Designing a nanobody against the Myb-like domain of ASR3

A helical surface that mixes hydrophobic side chains with arginines and polar amides poses a chemical problem: a binder has to cover the greasy parts without leaving buried charges or hydrogen-bonding groups unpaired. Here that surface belongs to the Myb-like domain of the Arabidopsis thaliana trihelix transcription factor ASR3, and the binder is a 126-residue nanobody.

Target sequence: RWTRQEILVLIQGKRVAENRVRRGRAAGMALGSGQMEPKWASVSSYCKRHGVNRGPVQCRKRWSNLA

Starting nanobody: QVQLQESGGGLVQPGGSLRLSCAASGFTFSENLMYWVRQAPEKGLEWVSTIYERGNLAYYKDSVKGRFTVSRDNAKNTLYLQMNSLKPEDAAQYYCAKPKSEETPPGIFTDELYYRGQGTQVTVSS

Predicted starting complex, target first:
């Protein structure tokens, strides 16, 4: 399953994706996709750049279980 | 420039409590995810806790869950770690840490990748 290190990467990836959405809305550059929810493809890309080879569905499912 | 200053360490008996503080400056504290890490003699930096920007989500190393509570006061640019039921294995130099960028690999705690302060010493004696 997801290691502690992989979960830390997921947490940061979700945060980065949310910040990009927030900045786009504040700047009036909303694209009409990913309203308040981050694109999980972006979260997955972040994870892969940091050595966590997980797809968008895996990232979203793991996130839904972090509570 | 980024500055972090830890305080609140000391000597306690097993079962005792300490509250650590981390004063932050030189960056927008409220926009940054923060970490607590610790280092025992001759060991590497060990992750202890992570807290989201708003303080609404926090994550802990398994061995400290239920005993440690991380919190933050964004109006005071201060990060806290409440440590209860301290054990000899918790003895370490404690640091707050901030990644240098959004590209910083989470959990690889090196001085090339994270800012940290001087640390504050926690000693637990029996």
């Amino acid at each position: 399953r997801w290691t502690r290190q992989e979960i830390l990467v997921l947490i940061q990836g979700k945060r980065v994706a949310e910040n990009r959405v927030r900045r786009g809305r504040a700047a009036g550059m909303a694209l009409g996709s990913g309203q308040m929810e981050p694109k999980w493809a972006s979260v997955s890309s972040y994870c892969k750049r940091h050595g966590v080879n997980r797809g968008p569905v895996q990232c979203r499912k793991r996130w839904s279980n972090l509570a | 420039q980024v500055q972090l200053q830890e305080s609140g360490g000391g000597l306690v008996q097993p079962g005792g409590s300490l509250r650590l503080s981390c004063a932050a400056s030189g960056f927008t504290f409220s926009e940054n995810l923060m970490y607590w890490v610790r280092q025992a003699p001759e060991k590497g930096l060990e992750w202890v806790s992570t807290i989201y920007e708003r303080g609404n989500l926090a994550y802990y190393k398994d061995s400290v869950k239920g005993r440690f509570t991380v919190s933050r006061d964004n109006a005071k640019n201060t990060l806290y770690l409440q440590m209860n039921s301290l054990k000899p294995e918790d003895a370490a130099q404690y640091y707050c840490a901030k990644p240098k960028s959004e590209e910083t690999p989470p959990g690889i705690f090196t001085d090339e990748l994270y800012y940290r302060g001087q640390g504050t010493q926690v000693t637990v004696s029996s």

Every structure and every effect on binding described here comes from computation, not experiment. Numbering runs sequentially along each chain, without an antibody scheme. Each variant is made from and compared with the parent, the best design so far, and substitutions are always in the binder.

The first variant, Y52F/P106W/G107Y, alters the binding loops CDR2 and CDR3. The starting design has no reliable placement on the target, so the old residues' contacts are unknown. Is this change neutral for predicted binding?

Result: No, it is detrimental. The variant cannot be placed reliably either, so contacts offer no explanation.

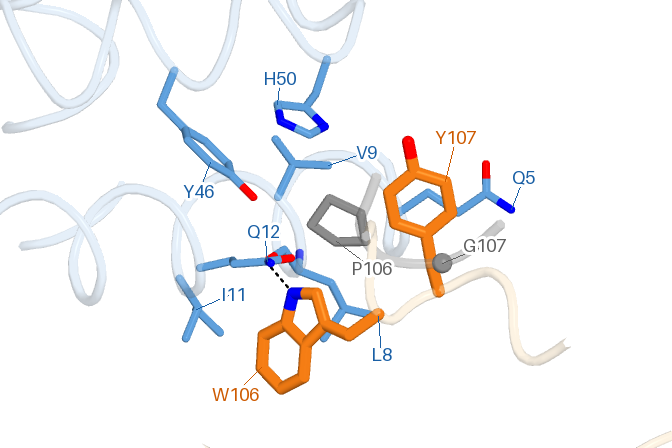
P106W and G107Y near target Q5, L8, V9 and Q12, with old side chains in gray, new ones in orange and target residues in blue. Dashes in these pictures mark polar contacts in a single prediction; the text goes by what most predictions agree on, which may be fewer bonds.

L33I/Y52L/E103D changes a residue in each CDR, again with no known contacts. If the parent acquires it, which way does modelled binding move?

Result: Probably nowhere. The binding mode stays uncertain, and the starting design remains the parent.

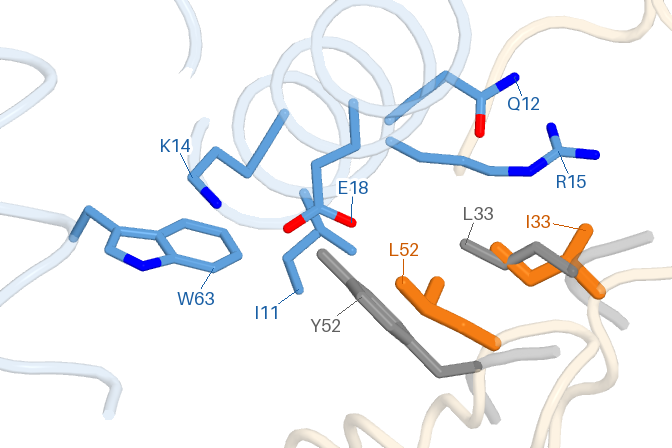
Y52L and L33I with target I11, Q12, R15 and W63.

L33I alone moves a side-chain branch closer to the CDR1 backbone. Does it weaken or strengthen predicted binding?

Result: Neither. This small change of shape leaves the nanobody without a settled position.

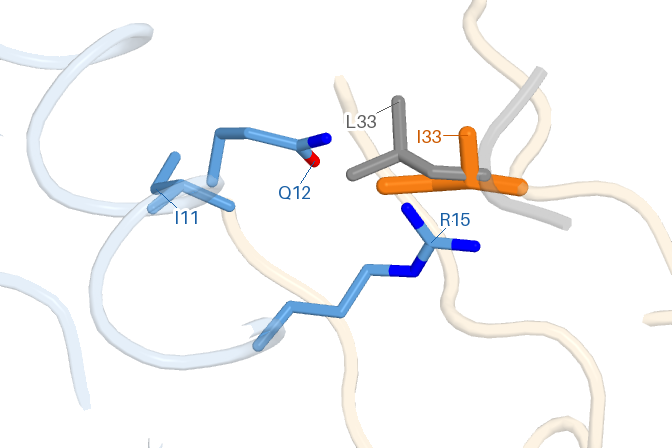
L33I with target I11, Q12 and R15.

Y52P/G107Y/I108A puts a rigid proline in CDR2 and redistributes bulk in CDR3. Is complex formation predicted to be favoured or disfavoured?

Result: Neither. No dependable arrangement of the two proteins emerges.

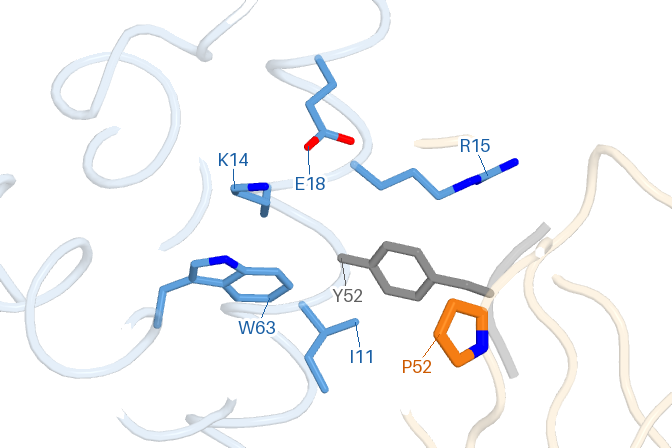
Y52P with target I11, K14, R15, E18 and W63.

Y52I trades an aromatic ring in CDR2 for a branched aliphatic group. Is it neutral for computed binding?

Result: Yes. The interface is still undefined, and the parent is unchanged.

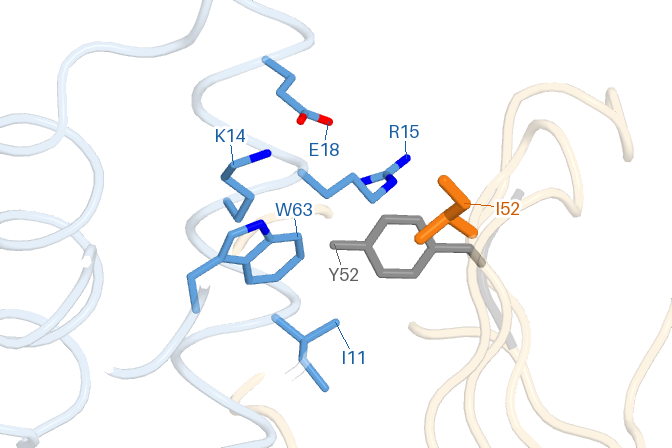
Y52I with target I11, K14, R15, E18 and W63.

L33I/Y52I/L57F combines both isoleucines with a phenylalanine in CDR2, at positions whose contacts are so far unknown. In which direction would predicted binding move?

Result: Sharply upward, and this variant becomes the parent. In a now defined complex, binder I33 and I52 rest against target R15, while F57 meets target I11, W63 and L66. The ring plausibly anchors the loop on this hydrophobic patch. Each isoleucine is neutral alone, but L57F is not tested alone, so the credit belongs to the combination.

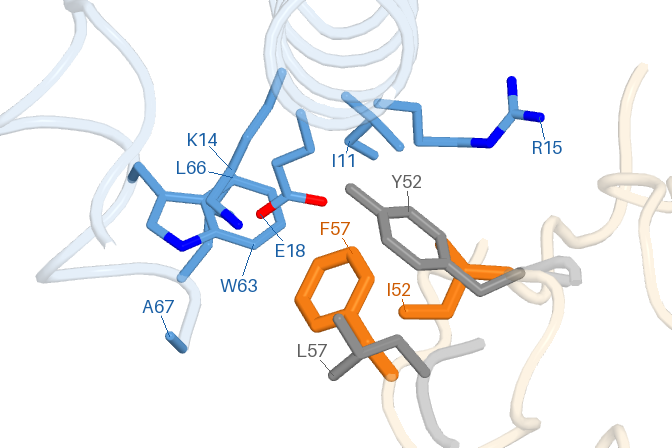
Y52I and L57F with target I11, R15, W63 and L66.

I33L restores leucine where isoleucine lies against target R15. Does it weaken or strengthen modelled binding?

Result: It strengthens it slightly and is carried forward. Binder L33 touches target Q12 instead, suggesting that either isomer can find a surface here.

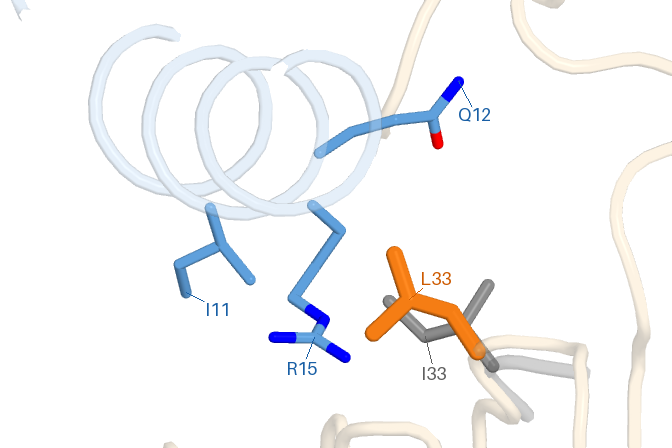
I33L with target I11, Q12 and R15.

I52D/E103Y/F109S comes next. Binder I52 touches target R15, E103 has a salt bridge to target R49 and a backbone hydrogen bond with target H50, and F109 has no lasting contact. Is complex formation expected to be favoured or disfavoured?

Result: Strongly disfavoured, with no reliable placement left. Losing both nonpolar packing and a charge pair is a likely cause, though the effects cannot be separated.

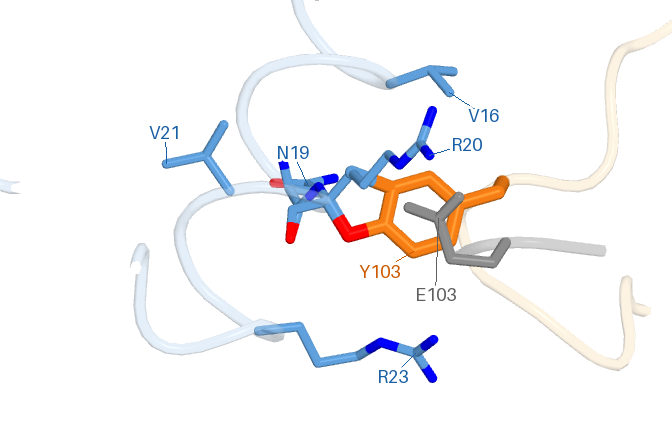
E103Y, with the old binder laid onto the new pose, near target V16, N19, R20 and R23.

In L33I/G55S/L113Y, only the old L33 has a consistent partner, target Q12. Is the set neutral for predicted binding?

Result: Yes. Binder I33 takes up target R15 as I52 leaves it. Binder E31, E53 and Y59 gain contacts with target R15, N19 and R4 respectively, while Y35 and T104 lose hydrogen bonds to target Q12. Gains and losses appear to cancel.

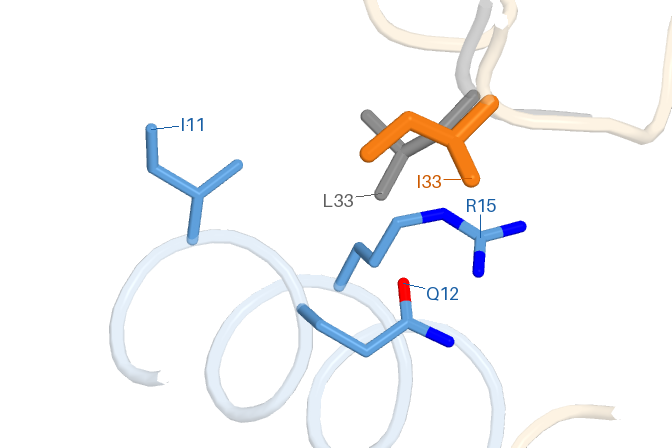
L33I beside target I11, Q12 and R15.

L33I/T104S/I108R replaces L33, which touches target Q12, T104, which shares a backbone hydrogen bond with it, and I108, which has no regular partner. Where would computed binding go?

Result: Slightly downward, most likely. Binder I33 meets target R15, S104 only grazes target Q12 and Y46, and R108 finds no partner. Binder Y59 and D62 gain polar contacts with target R4. These perhaps fail to offset the loss of binder Y35's hydrogen bond to target Q12 and of packing by E53 and Y59 on target R15 and L66.

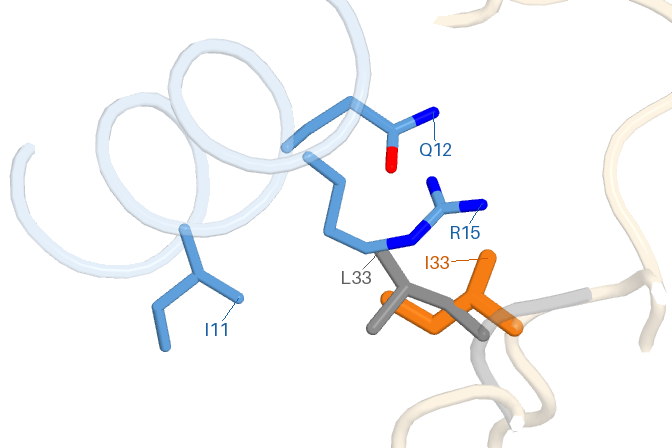
L33I near target I11, Q12 and R15.

L33I/G55S/T104S changes the same two partners of target Q12, plus a glycine with no lasting contact. Is modelled complex formation favoured or disfavoured?

Result: Disfavoured. Binder I33 meets target R15, and S104 just brushes target Y46. Hydrogen bonds form to target R15 and N19, but binder Y35, I52 and Y59 lose contacts with target Q12, R15 and L8. Binder R54 also approaches target R22, so repulsion may add to the cost.

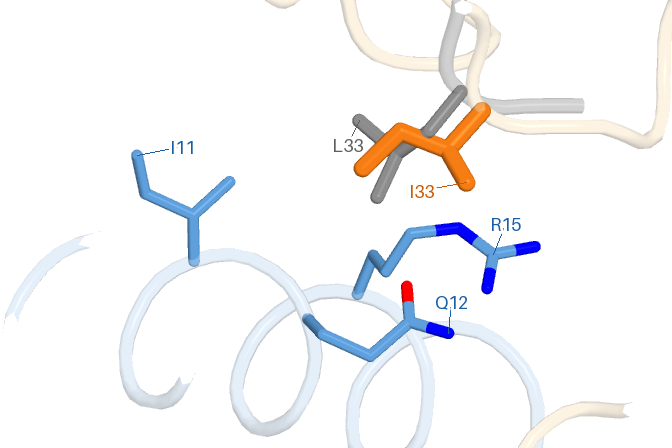
L33I alongside target I11, Q12 and R15.

G55S/T104S/L113Y leaves L33 in place, and of its old residues only T104 engages the target, at Q12. Is it neutral for predicted binding?

Result: Yes. Binder S104 skims target Y46 and H50. New hydrogen bonds to target R15 and N19 may balance those lost at target Q12 and the loss of binder I52's packing.

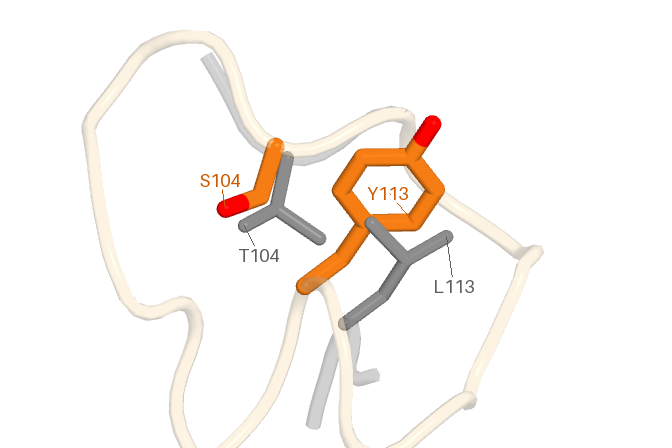
T104S and L113Y, with no target residue close enough to draw.

G55S alone adds a small polar side chain where glycine makes no consistent contact. Which way would modelled binding move?

Result: It probably stays flat. Binder S55 has no regular partner either. Binder E31 and E53 gain hydrogen bonds to target R15 and N19 while I52 leaves R15, apparently an even trade.

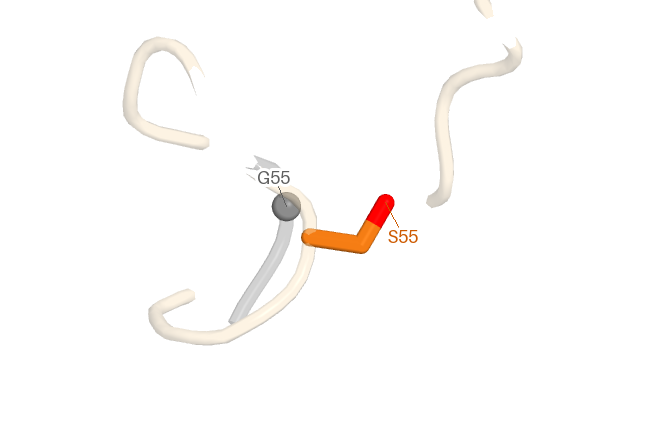
G55S, with no target residue within drawing range.

L33Y/Y35H/I52D replaces L33 and Y35, which respectively touch and hydrogen-bond target Q12, and I52, which lies on target R15. Does it weaken or strengthen predicted binding?

Result: It weakens it greatly, and the complex loses definition. Both variants containing I52D fare this way, hinting that a carboxylate suits this position poorly even near an arginine, although neither isolates it.

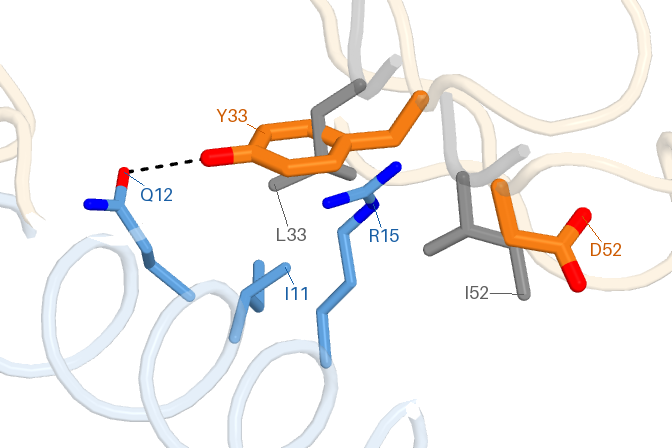
L33Y and I52D with target I11, Q12 and R15.

L33I/G55S/I108R alters the leucine on target Q12 and two residues without stable contacts. Is computed complex formation favoured or disfavoured?

Result: Slightly favoured, and this becomes the parent. Binder I33 lies on target R15, while S55 and R108 make no lasting contact. Binder E31 and E53 gain hydrogen bonds to target R15 and N19, and R54 nears target R22. Binder Y35 and T104 lose their bonds to target Q12, and I52 leaves R15. Similar shifts occur in variants that bring no gain, so the contacts do not explain this one.

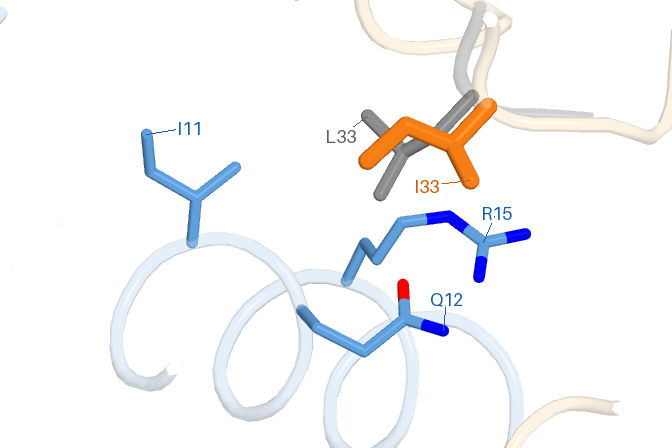
L33I shown with target I11, Q12 and R15.

T104S removes a methyl group from a threonine that now only brushes target Y46 and H50. Is it neutral for predicted binding?

Result: No, it is highly detrimental. Binder S104 gains a backbone hydrogen bond with target Q12, and other contacts form, including a salt bridge from E31 to target R22. However, binder E31 and I33 lose their hold on target R15, and F57 leaves target I11. Threonine may help set the loop's shape, but any such role depends on context, since earlier variants containing T104S range from neutral to plainly worse.

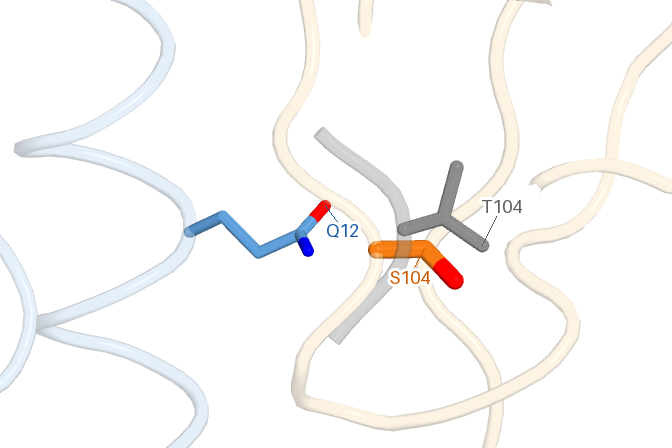
T104S with target Q12.

E103S removes the carboxylate that pairs with target R49. If the parent acquires it, where does modelled binding go?

Result: Steeply downward, with no trustworthy placement remaining. Serine has neither glutamate's reach nor its charge, which suggests that this salt bridge helps hold CDR3 on the target.

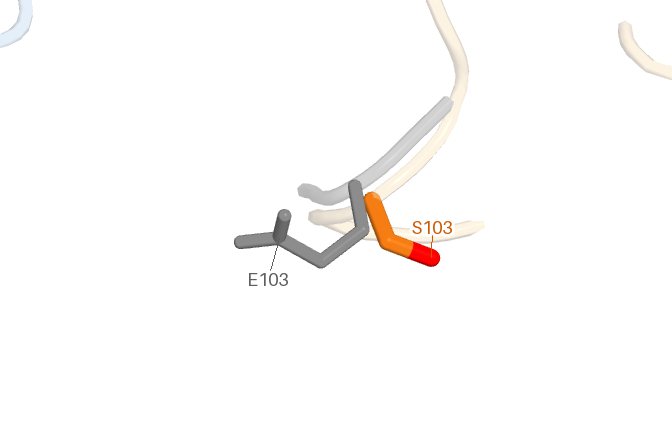
E103S, with the old binder laid onto the new pose and no target residue close enough to draw.

R54K replaces an arginine that hydrogen-bonds target N19 and lies against target R22 despite their like charges. Does it weaken or strengthen predicted binding?

Result: It weakens it. Binder K54 keeps the charge but holds no stable contact. Arginine's flat guanidinium group probably offers stacking and hydrogen bonding that lysine cannot reproduce.

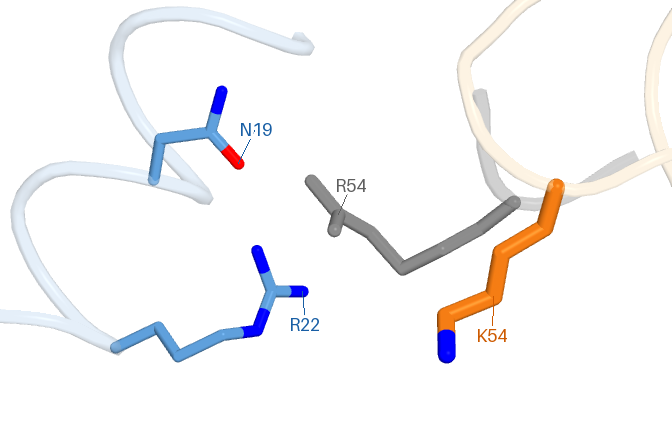
R54K with target N19 and R22.

E53W replaces a glutamate that lies along target R15, forms a salt bridge with it and hydrogen-bonds target N19. Is complex formation predicted to be favoured or disfavoured?

Result: Strongly disfavoured. Binder W53 contacts target K14, R15 and E18, with a hydrogen bond to E18, but R54 leaves target R22 and F57 leaves target I11. The lost charge pair and the displaced neighbours likely outweigh the new contacts.

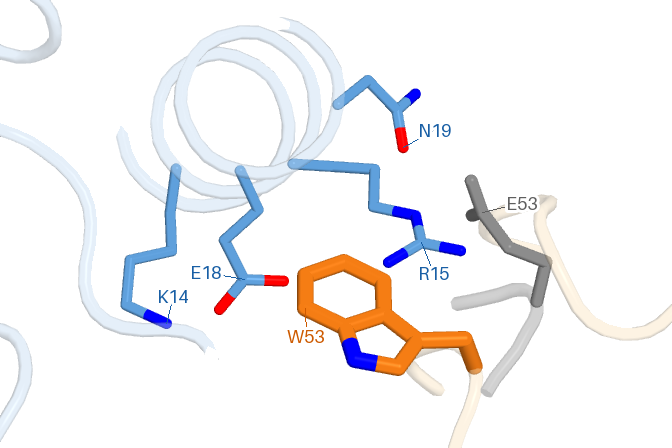
E53W with target K14, R15, E18 and N19.

The best design overall is the starting nanobody with L33I/Y52I/G55S/L57F/I108R. Its predicted binding is far better than that of the start, and its modelled interface is moderately confident.

Final sequence: QVQLQESGGGLVQPGGSLRLSCAASGFTFSENIMYWVRQAPEKGLEWVSTIIERSNFAYYKDSVKGRFTVSRDNAKNTLYLQMNSLKPEDAAQYYCAKPKSEETPPGRFTDELYYRGQGTQVTVSS

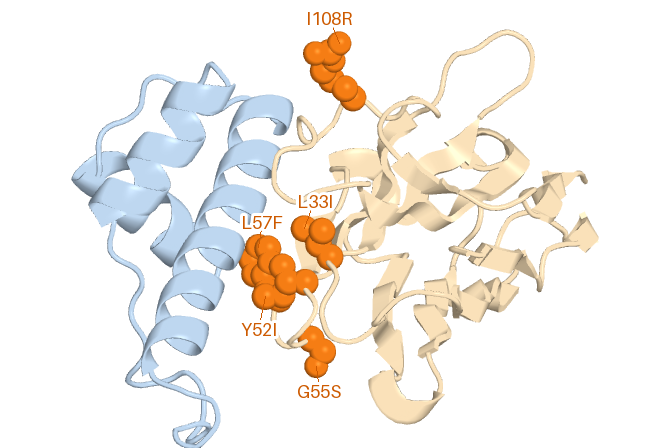
The whole final complex, with the target in pale blue, the binder in pale orange and side chains that differ from the start as orange spheres.

For this target, the predictions favour hydrophobic cover flanked by well-placed charges. Aromatic binder F57 covers target I11, W63 and L66, and Y59 extends that cover over target I7 and L8. Binder W47 and P106 also lie against target L8, although none of these positions is tested alone. Glutamates are favoured at binder 53 and 103, opposite target R15 and R49, and arginine at 54, beside target N19 and R22. The best designs have leucine or isoleucine at binder 33, isoleucine at 52 and threonine at 104.

The predictions argue against serine at binder 103, tryptophan at 53 and, less certainly, aspartate at 52. They also warn against assuming that conservative substitutions such as R54K and T104S are harmless, and against gaining new contacts at the expense of binder F57's fit on the hydrophobic patch.